# Reading a minibinder's interface with a DUF5615 protein

The target, a DUF5615 domain-containing protein from Leptonema illini: MKLLLDSCIGRSAVHYLRSKGLEVVWAVEWGRDPGDKEMLRYAFENDAVLVTLDKDFGELAIVYGVLHAGIIRLTGIKSSEQGPFCKRILEKHPVDLKNRAIITASPDRIRIRLPED

The starting binder, a 93-residue miniprotein: QRLRRRFRDRELNELLDQLIELFFRRYDYDEDTGRYTPYRPYRPFTDADYRRFGRLLYREYQRSTDPADKEYILDVYRFWLRRYAKYLRRAAQ

A model of the two together, with the target as the first chain:
Amino acid sequence: MKLLLDSCIGRSAVHYLRSKGLEVVWAVEWGRDPGDKEMLRYAFENDAVLVTLDKDFGELAIVYGVLHAGIIRLTGIKSSEQGPFCKRILEKHPVDLKNRAIITASPDRIRIRLPED
Amino acid sequence: QRLRRRFRDRELNELLDQLIELFFRRYDYDEDTGRYTPYRPYRPFTDADYRRFGRLLYREYQRSTDPADKEYILDVYRFWLRRYAKYLRRAAQ
């Protein structure tokens, strides 16, 4: 499974996820901010799950009318826990993400938004 | 909410938030039981809601002078149009 982590996701999460054998693209390593539309385009074109803090790329994808390959939005999760939390979501919800779910996760709540049929 | 472009019209911001949330099927997921519990934070839009949204959006476009704001308003307009067209097709069935 391939991940695109936005620039707000910290290095510890990137290191953790790569150490677990996941293919991780981290936007910080691009050296430039391509903007929200291009982040979504890259994620879709590469079948990468987009991982972000707080920013709701799912809402932007809807308004912009662009596709994506599933989104994980982490809220209220400290940097040291972002990697492990993200991995747990990937393990428990692979079918939802394949169906283009937007999963918003905090320490005490997981909410799943699926596009209507 | 912070992510969304801020129109000056508060009602337009609220209608946009609602219309976006209505796009999704939404679930609370219980990690202990593995249960998905559906929920609906807003009632479906009526025809009057769609017309109100369209009028407010047009007014926002006409008074905007920033090209980036105008571009965003057009994206919102296209989203609104897709949703309203779907509503009208369902009503014709």

The site includes a target strand running from Arg109 to Pro115, the loop after it at Glu116, and a helix bearing Glu59, Ile62, Val63 and Tyr64. The binder pairs its first strand with that strand and sets two helices against that helix. All structures and binding changes here come from a computational model, with nothing measured. Each variant is compared with the parent sequence, meaning the best design so far.

## The target helix and neighboring strand

Is the binder variant with Phe23 to Ala and Asp75 to Ala predicted to be affinity-enhancing, affinity-reducing or neutral? Affinity-enhancing, and it becomes the parent sequence. At the end of the first helix, Ala23 gives up target Pro115 but gains a backbone hydrogen bond to Glu116, perhaps because a smaller residue lets the chains approach. In the third helix, Ala75 loses a salt bridge to target Lys37 but still rests on Tyr64. Either substitution could be responsible.

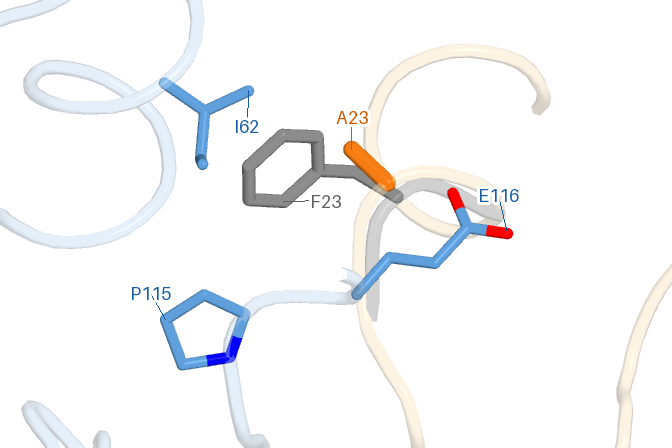
Phe23 to Ala near Ile62, Pro115 and Glu116, with the old side chain gray, the new one orange and target residues blue. These views use one predicted model apiece and draw its polar contacts as dashes; some don't hold up in repeat predictions, and the text doesn't count them.

Is predicted binding lower or higher after Phe24 to Met and Tyr27 to Met, both in the binder's first strand? Lower. Met24 touches target Leu114 but loses Ile102, while Met27 keeps its backbone bond to Ile112 but leaves Leu114. Flexible chains may fill these spaces less well than flat rings.

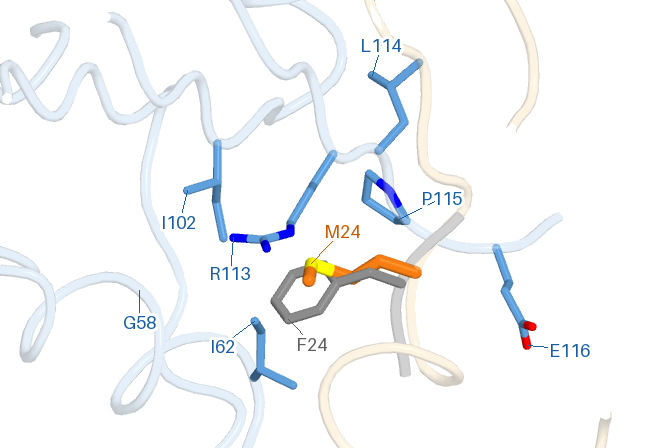
Phe24 to Met among target Ile62, Ile102, Arg113 and Leu114.

A colleague expects Phe24 to Thr with Arg25 to His to weaken binding; does the model agree? Yes, it predicts weaker binding. The short Thr24 cannot reach target Ile102, a plausible cost. His25 keeps the backbone bond to target Leu114, but its packing shifts to Glu116.

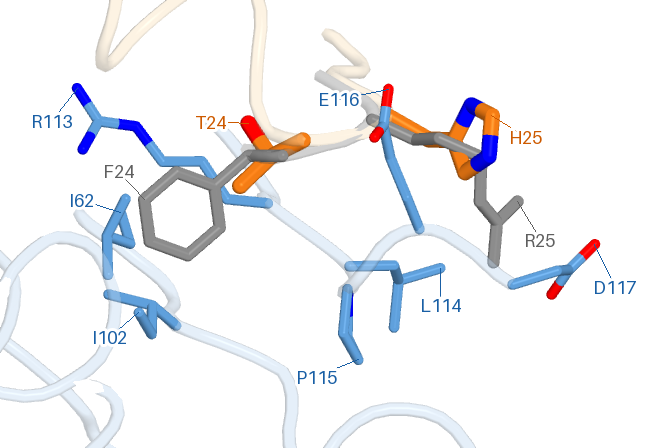
Phe24 to Thr and Arg25 to His near target Ile62, Ile102, Leu114 and Glu116.

Would Leu3 to Arg with Phe24 to Trp be expected to bind better or worse than the parent sequence? Worse. Position 3, in the binder's opening loop, only grazes the target either way. Trp24 extends its contacts to target Leu114 and Pro115, but binder Arg4 and Ile20 lose Glu59, so the larger ring may displace its neighbors.

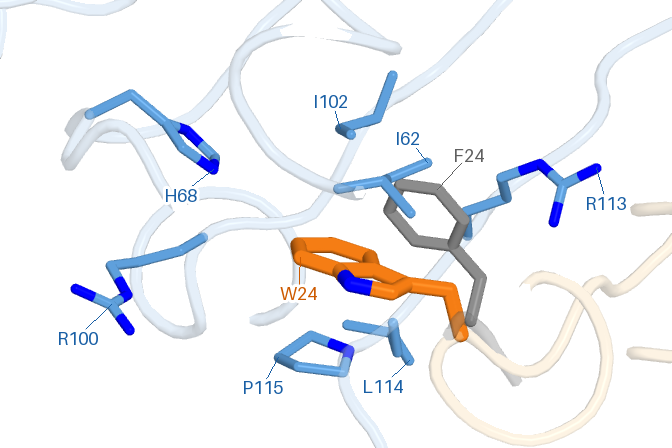
Phe24 to Trp among target Ile62, Ile102, Leu114 and Pro115.

How would you classify the predicted effect of Ile20 to Asn with Phe79 to Val? Strongly affinity-reducing. In the binder's first helix, polar Asn20 trades target Glu59 and Val63 for Ile62. In the third, the smaller Val79 keeps Val63 but loses Ile62. Together they probably leave this hydrophobic patch poorly covered.

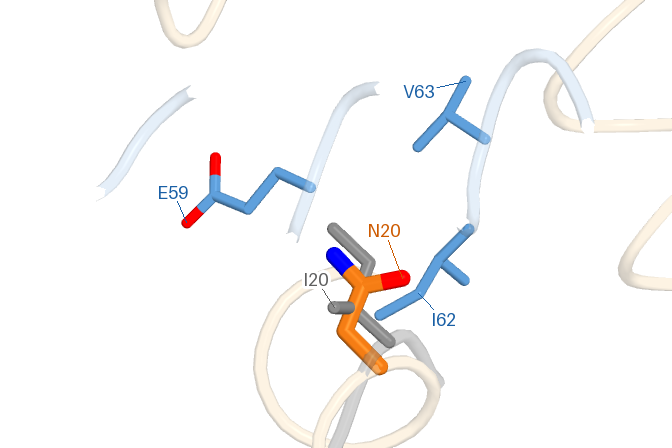
Ile20 to Asn beside target Glu59, Ile62 and Val63.

Does modelled binding fall or rise after Phe24 to Tyr and Tyr29 to Ala? Neither; it is essentially the same. Tyr24 keeps the ring's contacts and adds others, including a hydrogen bond to the backbone of target Gly58. Further along the strand, Ala29 loses target His93 but keeps its backbone bond to Ile110. A gain and a loss may cancel.

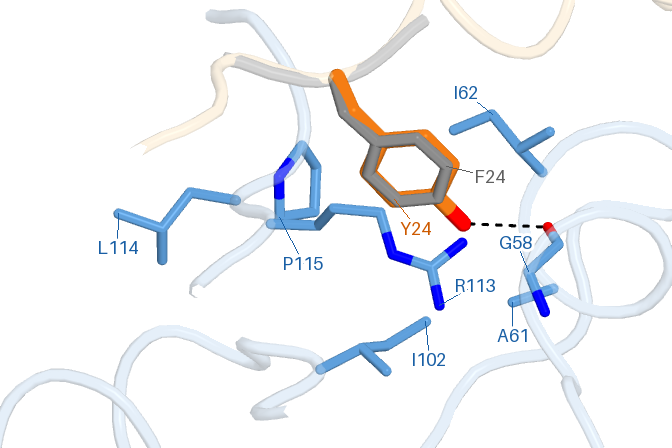
Phe24 to Tyr near target Gly58, Ile62, Ile102 and Arg113.

## The binder's loops and the paired strands

Is it true that Gln1 to Leu with Leu3 to Lys lowers predicted binding? No, binding is comparable. Position 1 only brushes target Asp54 before and after, and Lys3 loses faint contacts with Asp36 and Asp56. This end of the binder seems to contribute little.

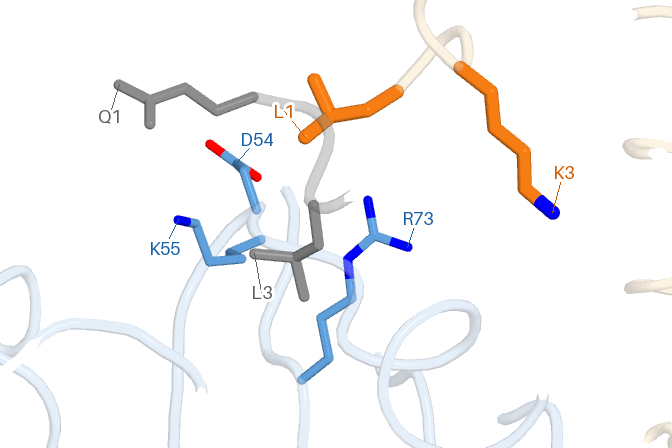
Gln1 to Leu and Leu3 to Lys near target Asp54 and Lys55, with the old binder overlaid on the new pose.

Should Tyr36 to Arg with Arg83 to Met bind better or worse in the model? About the same. In the binder's second strand, Arg36 replaces hydrogen bonds to target His93 and Asp96 and packing on Ile112 with a salt bridge to Asp96. In the third helix, Met83 gives up a salt bridge to target Glu116, which appears dispensable here.

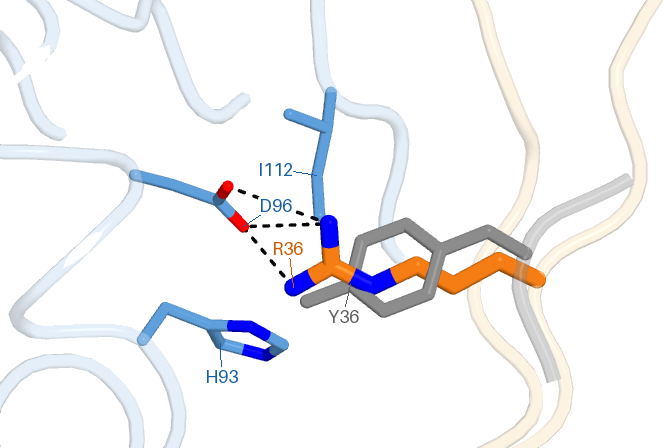
Tyr36 to Arg beside target His93, Asp96 and Ile112.

Where does the prediction place Ala23 to His with Arg25 to Trp: enhancing, reducing or neutral? Strongly affinity-reducing. Both keep their backbone bonds, His23 reaches target Pro115, and Trp25 packs on Glu116 instead of Leu114. Further away, binder Tyr29 stops packing on Ile112, suggesting that the added bulk disturbs the strand pairing.

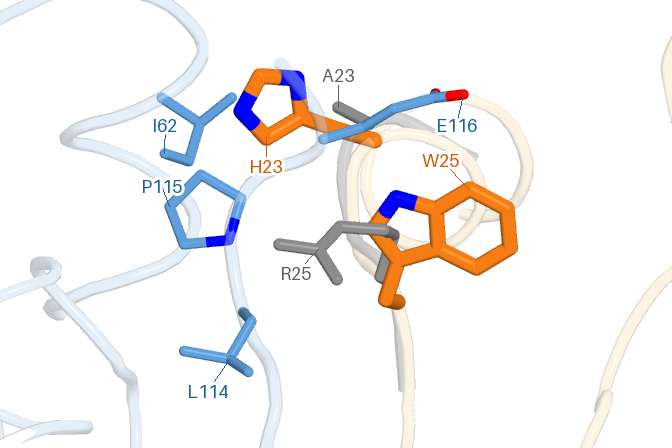
Arg25 to Trp and Ala23 to His near target Ile62, Leu114, Pro115 and Glu116.

Is computed binding lower or higher after Leu3 to Glu and Arg82 to Gly? Essentially unchanged. Glu3 drops leucine's faint contacts, and Gly82 removes a hydrogen bond from the third helix to the backbone of target Ile62. Neither seems essential.

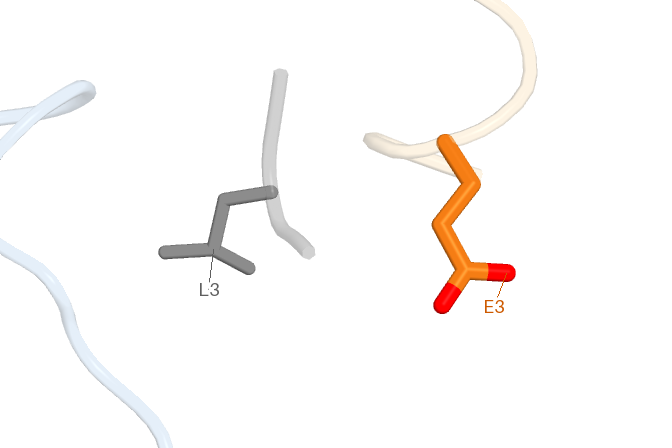
Leu3 to Glu, with the old binder overlaid on the new pose and no target residue close enough to draw.

Would a colleague be right to expect poorer binding from Glu21 to Gln with Arg25 to Gly? Yes, predicted binding is far poorer. Gln21, in the first helix, loses a salt bridge to target Arg113. Gly25 keeps its backbone bond to Leu114 but no longer packs there, and glycine's flexibility may loosen the strand.

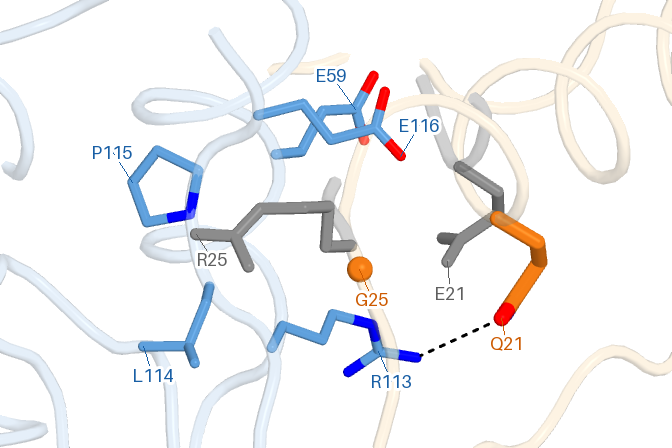
Arg25 to Gly and Glu21 to Gln near target Glu59, Arg113 and Leu114.

Would Leu22 to Met with Arg25 to Asn be predicted to bind better or worse? Neither; about the same. Met22, in the first helix, skims target Glu116 as leucine does. Asn25 keeps the backbone bond to target Leu114 without packing on it, so lost packing alone cannot explain the other results at position 25.

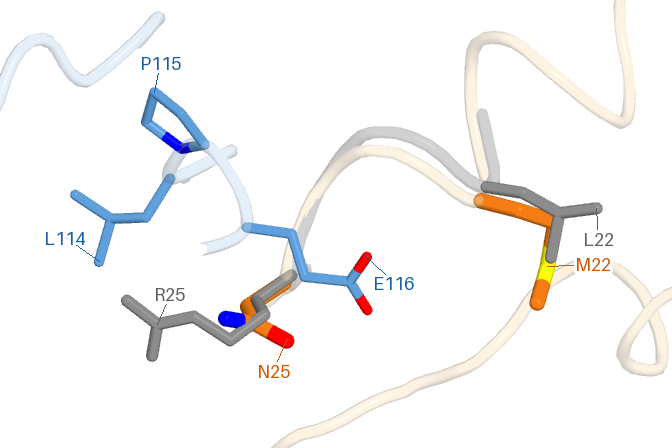
Arg25 to Asn and Leu22 to Met near target Leu114, Pro115 and Glu116.

How should Leu22 to Trp with Tyr39 to Arg be classified for predicted affinity? Strongly affinity-reducing. Trp22 makes no lasting target contact. Loop residue 39, previously just brushing target Arg111, now puts a positive charge near Arg109, and binder Ile20 slips off Glu59 and Val63. Repulsion, bulk or both may be responsible.

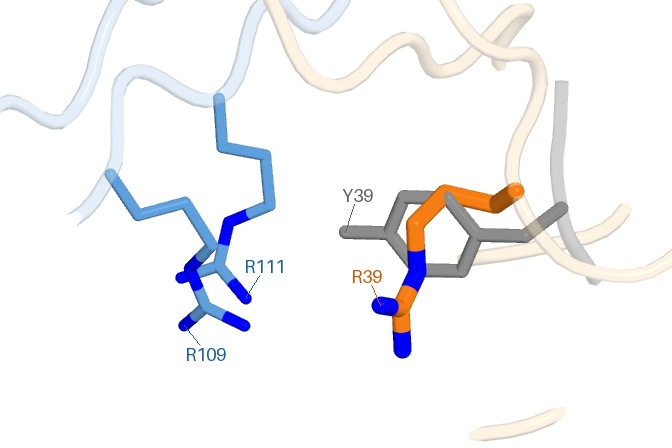
Tyr39 to Arg near target Arg109 and Arg111.

Is predicted binding lower or higher after Arg26 to His and Tyr27 to Phe in the first strand? Higher, and this variant becomes the parent sequence. His26 still packs on target Arg113, without holding a full positive charge beside Arg111 and Arg113. Phe27 keeps the backbone bond to Ile112 and the packing on Leu114. Reduced repulsion is a likely reason, though neither substitution is tested alone.

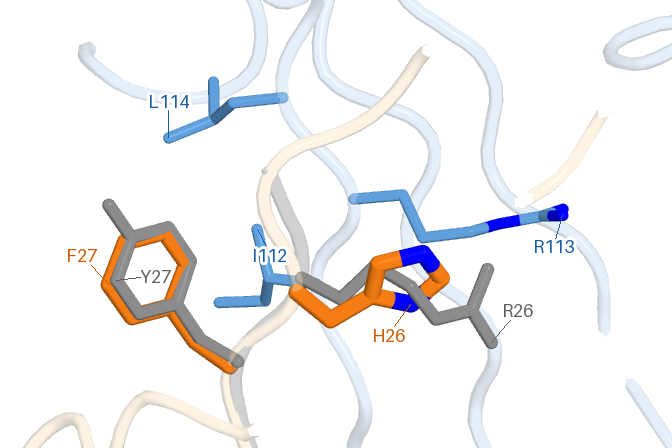
Tyr27 to Phe and Arg26 to His against target Ile112, Arg113 and Leu114.

## The rim of the interface

Does the model support a suspicion that Gln1 to Ser with Leu19 to Ala weakens binding? No, predicted binding is comparable. Position 1 only grazes target aspartates such as Asp36, and position 19, in the first helix, has no persistent target contact before or after.

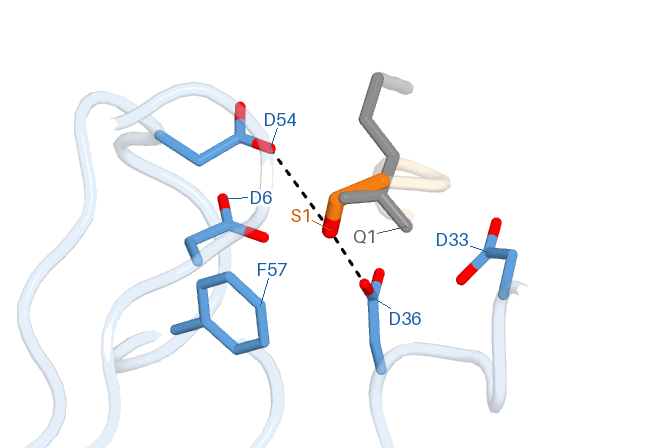
Gln1 to Ser near target Asp6, Asp33, Asp36 and Asp54.

Would you expect better or worse binding from Arg43 to Lys with Glu71 to Asp? The prediction is about the same. Loop position 43 stays clear of the target. In the third helix, the shorter Asp71 loses a salt bridge to target Lys37, which seems to matter little.

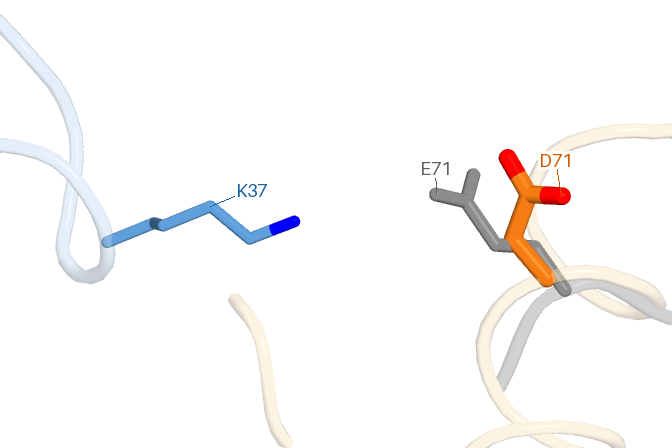
Glu71 to Asp near target Lys37.

Is Leu3 to Val with Asp28 to Glu computed to be enhancing, reducing or neutral? Neutral. Val3 exchanges target Asp36, Asp56 and Phe57 for Leu60. In the first strand, the longer Glu28 bridges to target Arg111 as well as Arg109, with no evident net benefit.

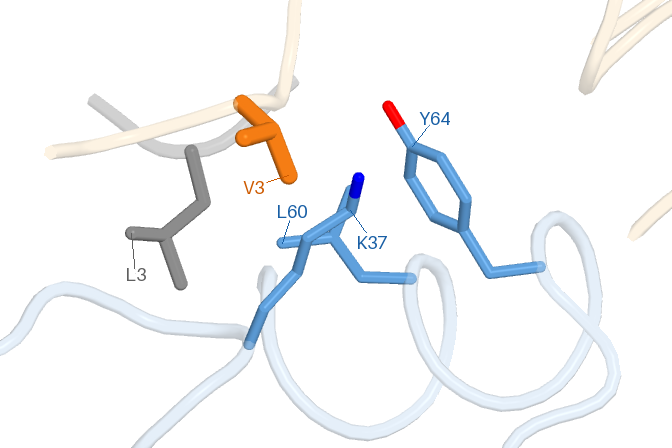
Leu3 to Val near target Lys37, Leu60 and Tyr64, with the old binder overlaid on the new pose.

Does predicted binding drop or climb after Tyr36 to Arg and Tyr39 to Trp? Neither. Arg36 again swaps tyrosine's contacts for a salt bridge to target Asp96. Trp39 packs on target Arg111, bringing no charge to that positive surface.

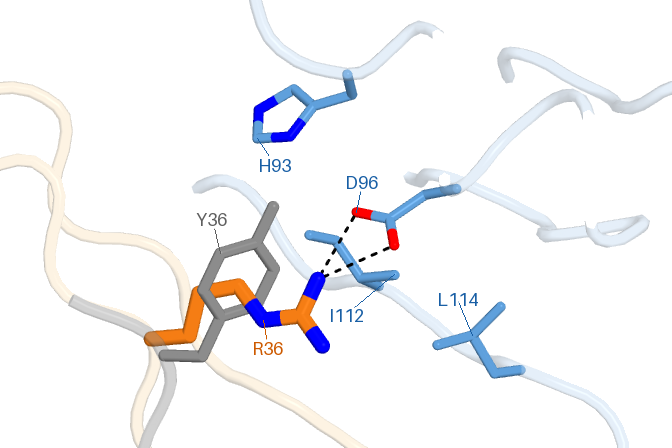
Tyr36 to Arg near target His93, Asp96 and Ile112.

Is a colleague correct that Glu31 to Gly with Ala75 to Pro should bind more poorly? No, modelled binding is comparable. Gly31, in a loop, gives up a salt bridge to target Arg88 and packing on Ile110. Pro75 still rests on target Tyr64, although proline often strains a helix.

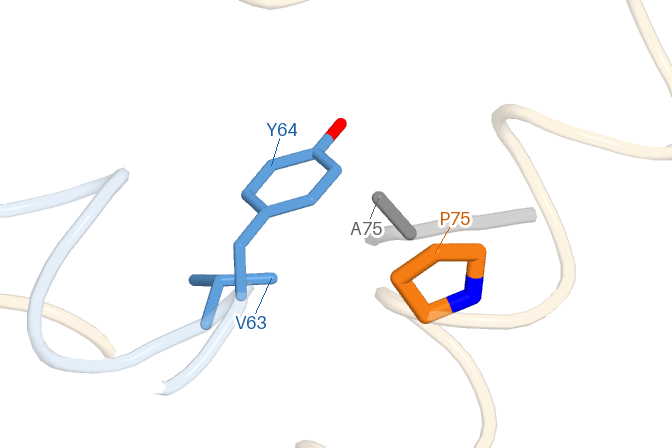
Ala75 to Pro beside target Val63 and Tyr64.

## The interface as a whole

The best design carries Phe23 to Ala, Arg26 to His, Tyr27 to Phe and Asp75 to Ala, and is predicted to bind far better than the starting binder, with a confidently modelled interface.

Its sequence: QRLRRRFRDRELNELLDQLIELAFRHFDYDEDTGRYTPYRPYRPFTDADYRRFGRLLYREYQRSTDPADKEYILAVYRFWLRRYAKYLRRAAQ

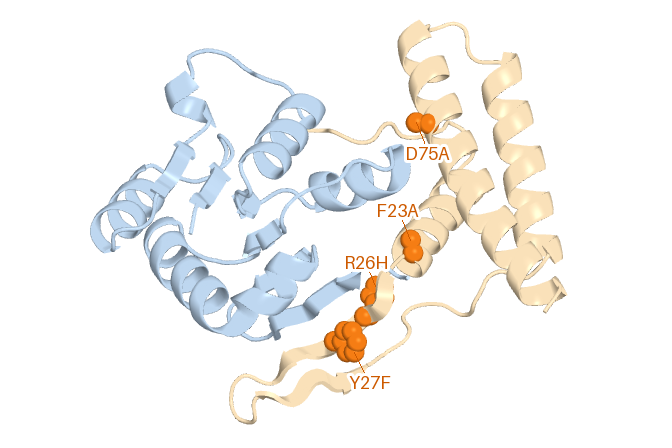
The final complex, with the target pale blue, the binder pale orange and the substituted side chains as orange spheres.

Because substitutions come in pairs, advice on single positions is an inference. The predictions favor a binder strand whose backbone pairs with target Ile110, Ile112 and Leu114, preceded by a small residue at position 23. They favor Phe, or possibly Tyr, at 24 against target Ile62, Ile102 and Arg113, and an aromatic ring at 27 on Leu114. Hydrophobic Ile20 and Phe79 are best kept over target Ile62 and Val63, with Ala75 on Tyr64 and Arg or Asn at 25.

The predictions disfavor positive charge at binder positions 26 and 39, facing the target's strand arginines. Variants with Met, Thr or Trp at 24, or His, Trp or Gly at 25, also fare worse. The binder's N-terminus and its outlying salt bridges, at positions 31, 71 and 83, appear much freer to vary.